Tuning a nanobody against a bacterial DUF3846 protein

The target, a bacterial DUF3846 domain-containing protein or one domain of it: MENENMIRVLKIEPGKMPYVKEIQNDLEGIQAEVEGLFECVYLENNCIAVVNEEGKINGMELNRRIGNDIIAGPFFICGDSEDGEFVSLTDKQAGMFTKDFNEIPVFTGKEPEAQPRMSFIGFKL

The starting nanobody (VHH): QVQLVESGGGLVQAGGSLRLSCAASGITRPLFYMAWYRQDPGKQRALVARIWNRIFIQYDDSVKGRFTISRDNAKNTVHLQMNSLKPEDTAVYYCNALLRGSNDEYWGQGTQVTVSS

Predicted complex (target, then binder):
């Protein structure tokens, strides 16, 4: 398999419904999709969300909730191989996550998970 | 429990080199990625370099061409070769790791790098 192989991912942009697309499975292609340096959030069913490392710090639009966090900026979901490579989603995985992310949320911007800051957490009432 | 221990920091003249190392112990699962972050006084930690495997390596623009991250999966160790150091590279450098199948992140205690002019 060549390094230029395309992988099929579920793209999720702020304010838009999820959609399947093919992307270049290399550093340049992946960084272009999330618009910067990326990090990963492990999901269920051997899938990974690939998200912008500094989306909240850089003021990107709030997109979707994943677990206990709110993701800012565009991201995508792909498969995780045992070798640590990003791989294409199966149709079943794409369908499942499309359902999970189909609702477009409304954020106030005041949610604790929307904040990029490290606050002084040391008081109780 | 999982611990990350950094080493290799210190004082060096501008134009010099340092090699940082981070060893992970207490690992219950394979590492998903390892990374180096830096922290300037009063600021949040910022990514310097991250490595998942040899194909996927990310660098902050300020260190491209000067720093090289590498990983020894057999030893659960990551290295940061820092060449052509500048006074602006002065910071505390932290090792970071994520285990596969989990979103638990681990951090080292940090190692000081000081680059004198």
């Amino acid at each position: 398999m060549e390094n230029e192989n395309m992988i099929r991912v579920l793209k999720i942009e702020p304010g838009k419904m999820p959609y399947v697309k093919e992307i270049q499975n290399d550093l340049e292609g992946i960084q272009a999709e999330v618009e910067g340096l990326f990090e990963c959030v492990y999901l269920e069913n051997n899938c990974i969300a690939v998200v912008n490392e500094e989306g909240k710090i850089n003021g990107m639009e709030l997109n979707r909730r994943i677990g206990n966090d709110i993701i800012a900026g565009p991201f995508f979901i792909c498969g995780d191989s045992e070798d640590g490579e990003f791989v294409s989603l199966t149709d079943k995985q794409a369908g499942m996550f499309t359902k999970d992310f189909n609702e477009i949320p409304v954020f106030t911007g005041k949610e604790p998970e929307a904040q990029p800051r490290m606050s002084f957490i040391g008081f109780k009432l | 429990q999982v611990q990350l221990v950094e080493s290799g920091g210190g004082l060096v003249q501008a134009g010099g080199s340092l090699r940082l190392s981070c060893a992970a112990s207490g690992i219950t699962r394979p590492l998903f990625y390892m990374a180096w972050y830096r922290q300037d006084p009063g600021k949040q930690r910022a990514l310097v370099a991250r490595i998942w495997n040899r194909i996927f390596i990310q660098y902050d623009d300020s260190v491209k061409g000067r720093f090289t991250i590498s990983r020894d999966n057999a030893k659960n160790t990551v290295h940061l070769q820092m060449n052509s150091l500048k006074p602006e590279d002065t910071a505390v450098y932290y090792c970071n790791a994520l285990l596969r199948g989990s979103n638990d992140e681990y951090w080292g205690q940090g190692t000081q790098v000081t680059v004198s002019s």

The site centered on a target strand running from F38 to Y42. Around it lay a helix carrying L27, I30 and Q31, an acidic stretch from D80 to E85, and a loop bearing E53. The binder's CDR2 covered F38 and the helix, CDR1 sat over C40, CDR3 reached toward Y42 and D80, and the framework met E53 and M118. Residues are numbered sequentially along each chain, not by an antibody scheme. All structures and binding effects here were computed, and it would take experiments to confirm them.

1. The first trial was R50A/N103V. In CDR2, R50 had formed a salt bridge with target E53 and a hydrogen bond to the F38 backbone. In CDR3, N103 had rested against target V41 and Y42 and bonded to the Y42 backbone. The pair was predicted to be harmful, and no reliable binding pose emerged. Neither alanine nor valine can form side-chain hydrogen bonds, so the binder probably lost its hold on the central strand, though the blame could not be divided between the edits.

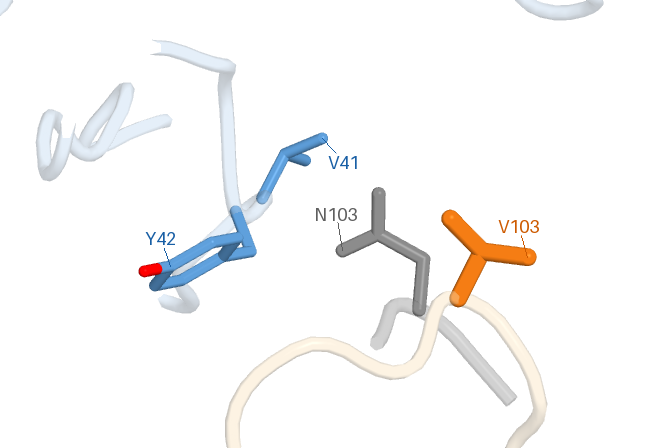
N103V overlaid on the starting pose beside target V41 and Y42, with the old side chain in gray, the new one in orange and target residues in blue. Dashes in these pictures mark polar contacts in a single prediction; some don't hold up in repeat predictions, and the text doesn't count them.

2. Next came Q58F/L98M. Q58, in CDR2, had lain against target F38 and hydrogen-bonded to its backbone, while L98, in CDR3, had only grazed C40. This combination was predicted to be harmless but no better, and the starting design stayed. F58 settled against target L27, Q31 and L37, M98 reached Y42, and binder W52 lost contact with C40. The new packing may have roughly repaid the lost interactions.

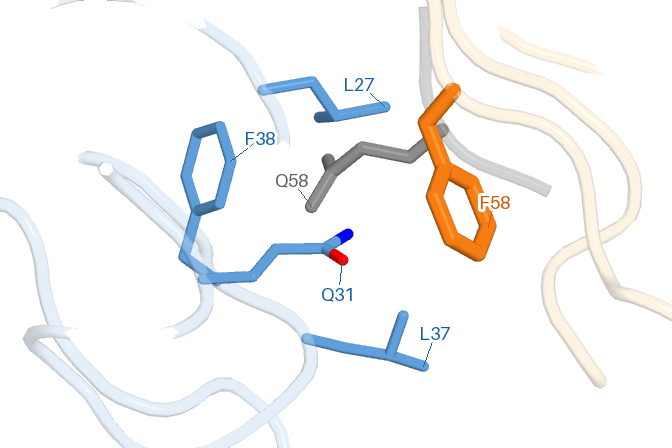
Q58F with target L27, Q31, L37 and F38.

3. G101Y put an aromatic ring on a CDR3 position that had just brushed target Y42. The prediction was essentially unchanged, so the edit was not kept. The tyrosine also made only glancing contact with Y42, although binder W52 gained packing on E39. There seemed to be room for a large side chain here, but little for it to grip.

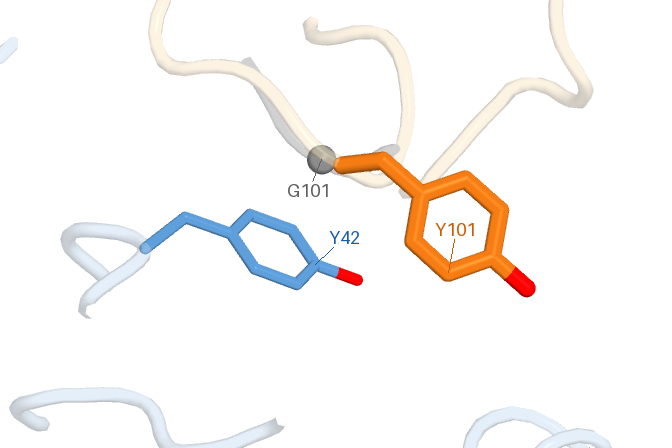
G101Y beside target Y42.

4. G101L tried a branched hydrophobic side chain on the same glycine at the edge of target Y42. It came out as harmless in the prediction, without displacing the starting design. Leucine skimmed Y42 and D80. Elsewhere, binder W52 met E39, N53 bonded to the D83 backbone and R54 leaned on D83. These extra contacts brought no clear gain.

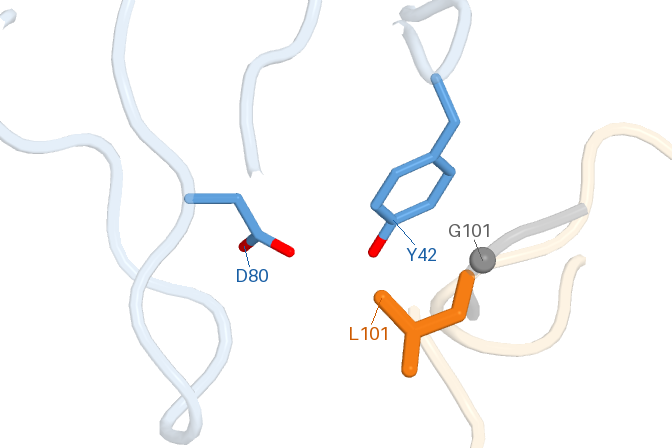
G101L with target Y42 and D80.

5. N53R/Q58T changed CDR2 in two places. N53 had lightly touched target D83, G84 and E85, and Q58 had held the F38 backbone. Together the edits were predicted to be harmful, leaving no dependable pose. Arginine might seem suited to that acidic stretch, but it may have been too bulky, or threonine too short to replace the glutamine's contacts.

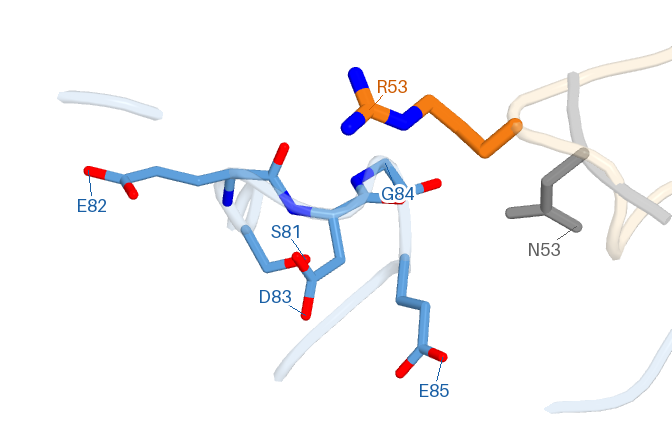
N53R overlaid on the starting pose, with target residues S81 through E85.

6. G101D placed a negative charge on the CDR3 glycine bordering target Y42. The predicted effect was harmful, and the complex could not be modelled with confidence. Since tyrosine and leucine had both been tolerated, charge was a likelier cause than size. Leucine had reached target D80 from here, and an aspartate would be expected to repel it.

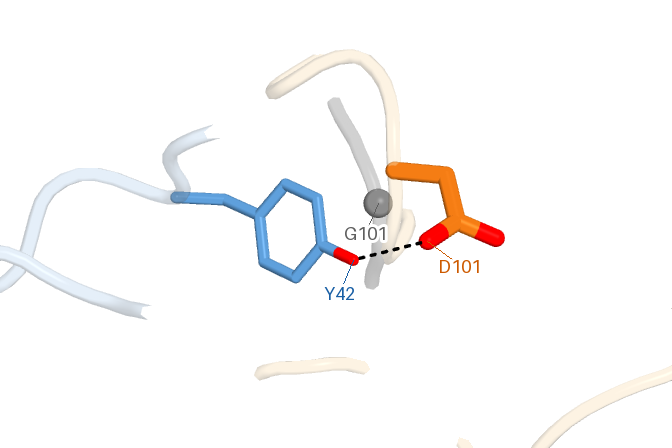
G101D beside target Y42.

7. In F32R/I57T, the CDR1 residue F32 had packed against target C40, I48 and D80, while I57 in CDR2 had scarcely reached L27. The pair was predicted to be helpful and became the current lead. R32 kept the C40 contact and formed a salt bridge with D80, and T57 stayed marginal. Binder W52 gained contact with E39, and F56 with L27 and F38. Arginine plausibly suited this mixed surface because its long stem can pack while its tip pairs with an acid, though this trial alone could not separate the edits.

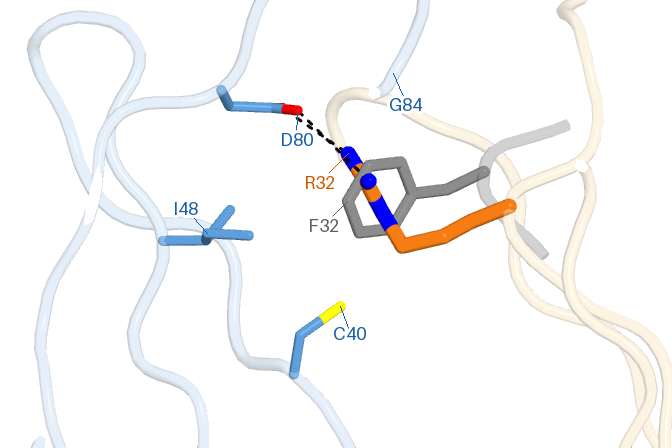
F32R with target C40, I48, D80 and G84.

8. R54N replaced a CDR2 arginine that, in the current lead, formed a salt bridge with target E85. The change was predicted to be helpful and was carried forward alongside F32R/I57T. N54 gave up the bridge and merely brushed G84, so the contacts did not explain the gain. One possibility is that an exposed salt bridge was worth less than the cost of holding a long, flexible side chain in place.

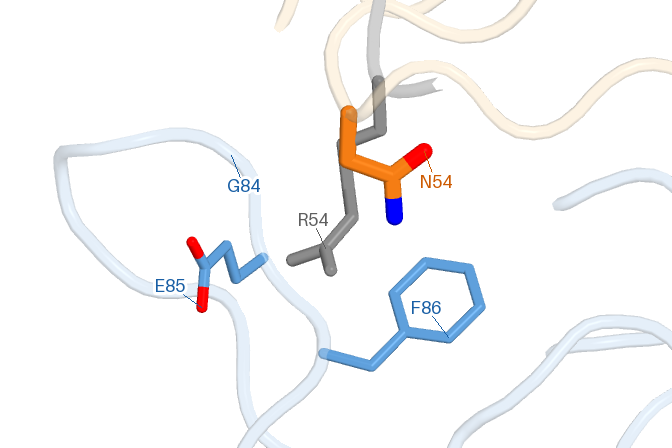
R54N with target G84, E85 and F86.

9. N53H/L98Q altered two lightly engaged positions, N53 near target D83 and L98 near C40. The prediction marked this as very harmful, and the current lead stood. H53 bonded to the D83 backbone, Q98 still hardly touched C40, and binder R100 gained a bond to the D80 backbone. However, framework residues Y37, Q44 and L47 lost their packing on target E53, P116 and L37, respectively. The binder may have shifted toward the acidic stretch at the expense of its framework contacts.

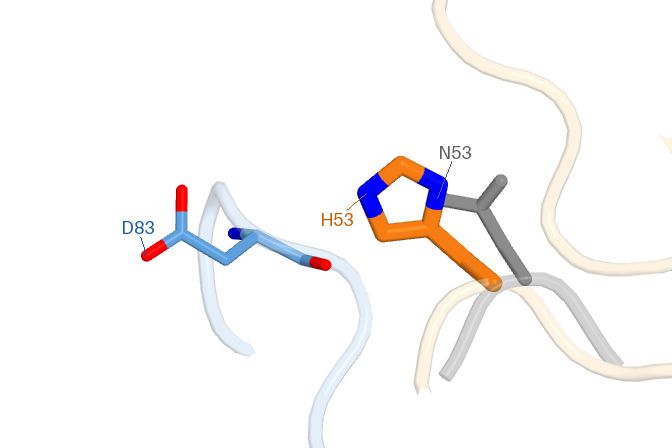
N53H beside target D83.

10. N103S shortened the CDR3 asparagine that lay against target V41 and Y42 and bonded to the Y42 backbone. This small edit was predicted to be very harmful and was dropped. Serine retained the hydrogen bond but lost the packing, while binder R100 picked up contact with D83. The bond alone was apparently not enough, and the position also seemed to need asparagine's fit against the strand.

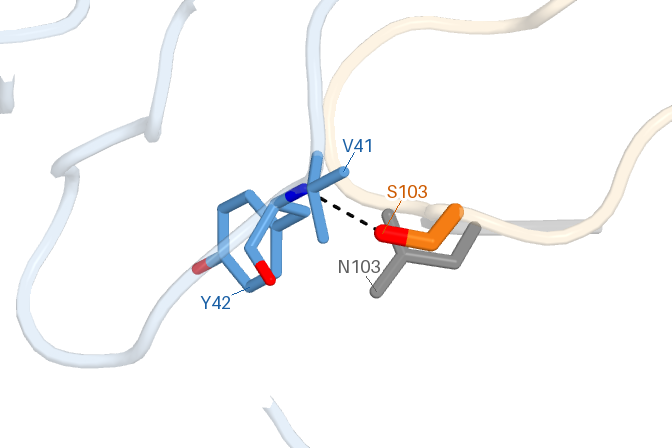
N103S with target V41 and Y42.

11. T57I restored the original isoleucine where threonine had been in faint contact with target L27. The reversal was predicted to be harmless, with no real gain, so T57 remained. Isoleucine was just as peripheral, although binder F56 gained packing on F86. This suggested that F32R had supplied most of the benefit in trial 7.

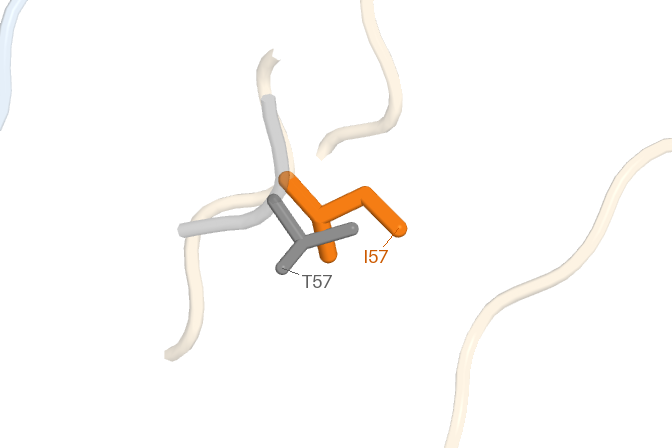
T57I, with no target residue close enough to be drawn.

12. Q58N/L98D came next. In the current lead, Q58 hydrogen-bonded to target Q31 and the F38 backbone and packed against L37 and F38, while L98 sat at the fringe of C40. The predicted result was very harmful, and neither edit was kept. N58 held only the Q31 bond, and D98 remained marginal. Binder N53 gained a bond to the D83 backbone, but Y37 and L47 lost packing on E53, as did Q44 on P116. Asparagine was probably too short to reach the strand, and aspartate may have been unwelcome near an acidic target.

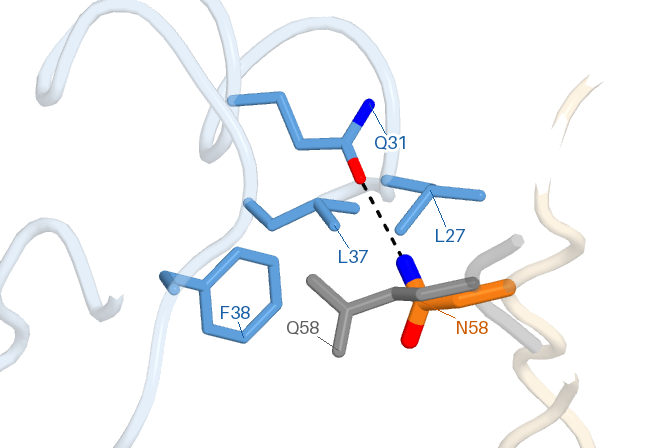
Q58N with target L27, Q31, L37 and F38.

13. L98Q was then tested alone, on the leucine that only skirted target C40. It was predicted to be harmful, though less so than when paired with N53H, and was set aside. Glutamine made the same slight contact, but binder L47 lost its packing on L37, and R100 on G84. Leucine may support the binder's own loop arrangement, which would fit the tolerance of hydrophobic methionine in trial 2. The milder loss also suggested that N53H had added to the damage in trial 9.

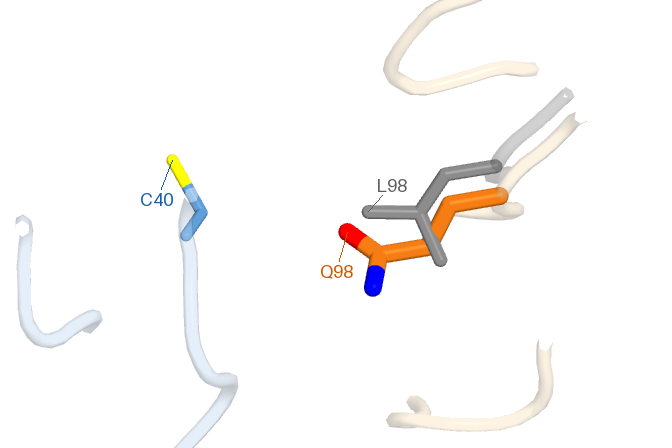
L98Q beside target C40.

14. I55G removed a CDR2 side chain that had no lasting contact with the target. The edit was predicted to be helpful and joined the current lead. Glycine made no steady contact either, but its surroundings changed. Binder R32 and N53 both bonded to the target G84 backbone, and R32 traded packing on C40 for G84. R100 gave up its S81 backbone bond and its packing on E82. Glycine's backbone freedom may have let the CDR2 turn settle more comfortably.

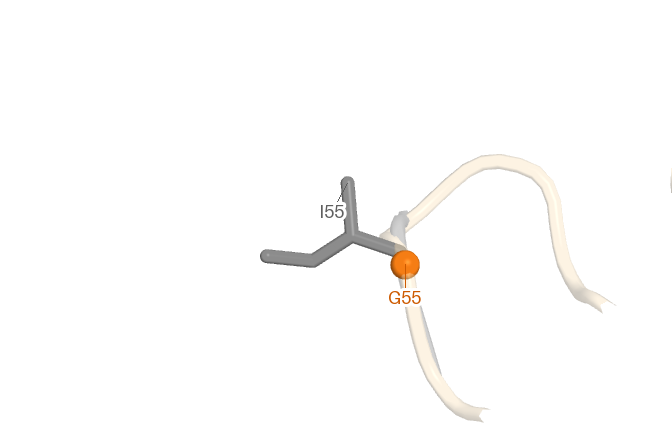
I55G, with no target residue near enough to be shown.

15. Q58W/N103I put hydrophobic side chains on two binder amides. Q58 had engaged target Q31, L37 and F38, while N103 had packed against V41, Y42 and I121 and bonded to the Y42 backbone. This pairing was predicted to be very harmful, yielded no trustworthy pose and was discarded. Both positions lost their original hydrogen-bonding groups, and tryptophan may also have been too large. Phenylalanine had been tolerated at 58 and no replacement at 103 had fared well, which cast suspicion on N103I without isolating it.

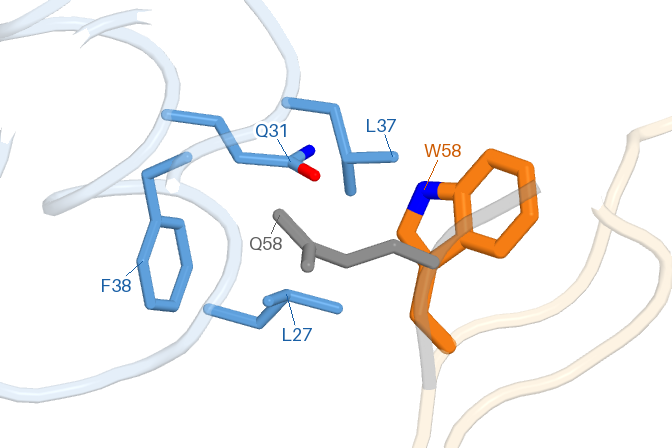
Q58W with target L27, Q31, L37 and F38.

The best design overall came from trial 14 and carried F32R/R54N/I55G/I57T. It was predicted to bind far better than the start, with a confidently modelled interface.

Its sequence: QVQLVESGGGLVQAGGSLRLSCAASGITRPLRYMAWYRQDPGKQRALVARIWNNGFTQYDDSVKGRFTISRDNAKNTVHLQMNSLKPEDTAVYYCNALLRGSNDEYWGQGTQVTVSS

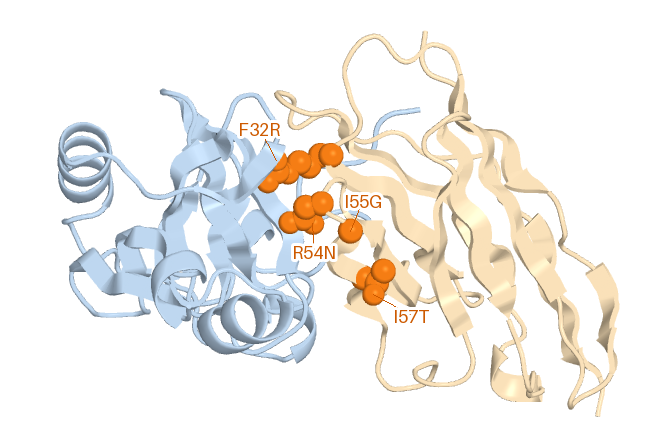
The whole final complex, with the target in pale blue, the binder in pale orange and side chains that differ from the start as orange spheres.

The predictions favored a binder that gripped the target's central strand with well-fitted polar side chains. Asparagine at 103 both packed and bonded at Y42, glutamine at 58 spanned Q31 and the F38 backbone, and arginine at 50 linked that backbone to E53. Of these, only N103 was tested alone. Arginine at 32 paired with target D80 and bonded to the G84 backbone. The aromatic W52 and F56 covered the surface around target F38 and F86, while framework Y37, Q44, R45, L47 and W107 extended the interface to E53, L37 and the C-terminal loop. These aromatic and framework positions were never varied.

Away from those anchors, the predictions favored asparagine at 54, glycine at 55 and a hydrophobic residue at 98, and were largely indifferent to the choices tried at 57. They argued against an acid at 101, a polar residue at 98 and replacing N103. Larger residues at 53 and shorter ones at 58 also looked risky, though both appeared only in paired edits. Binder E105 and D60 remained close to the like charges of target E39 and E54, and the effect of relieving that repulsion was untested.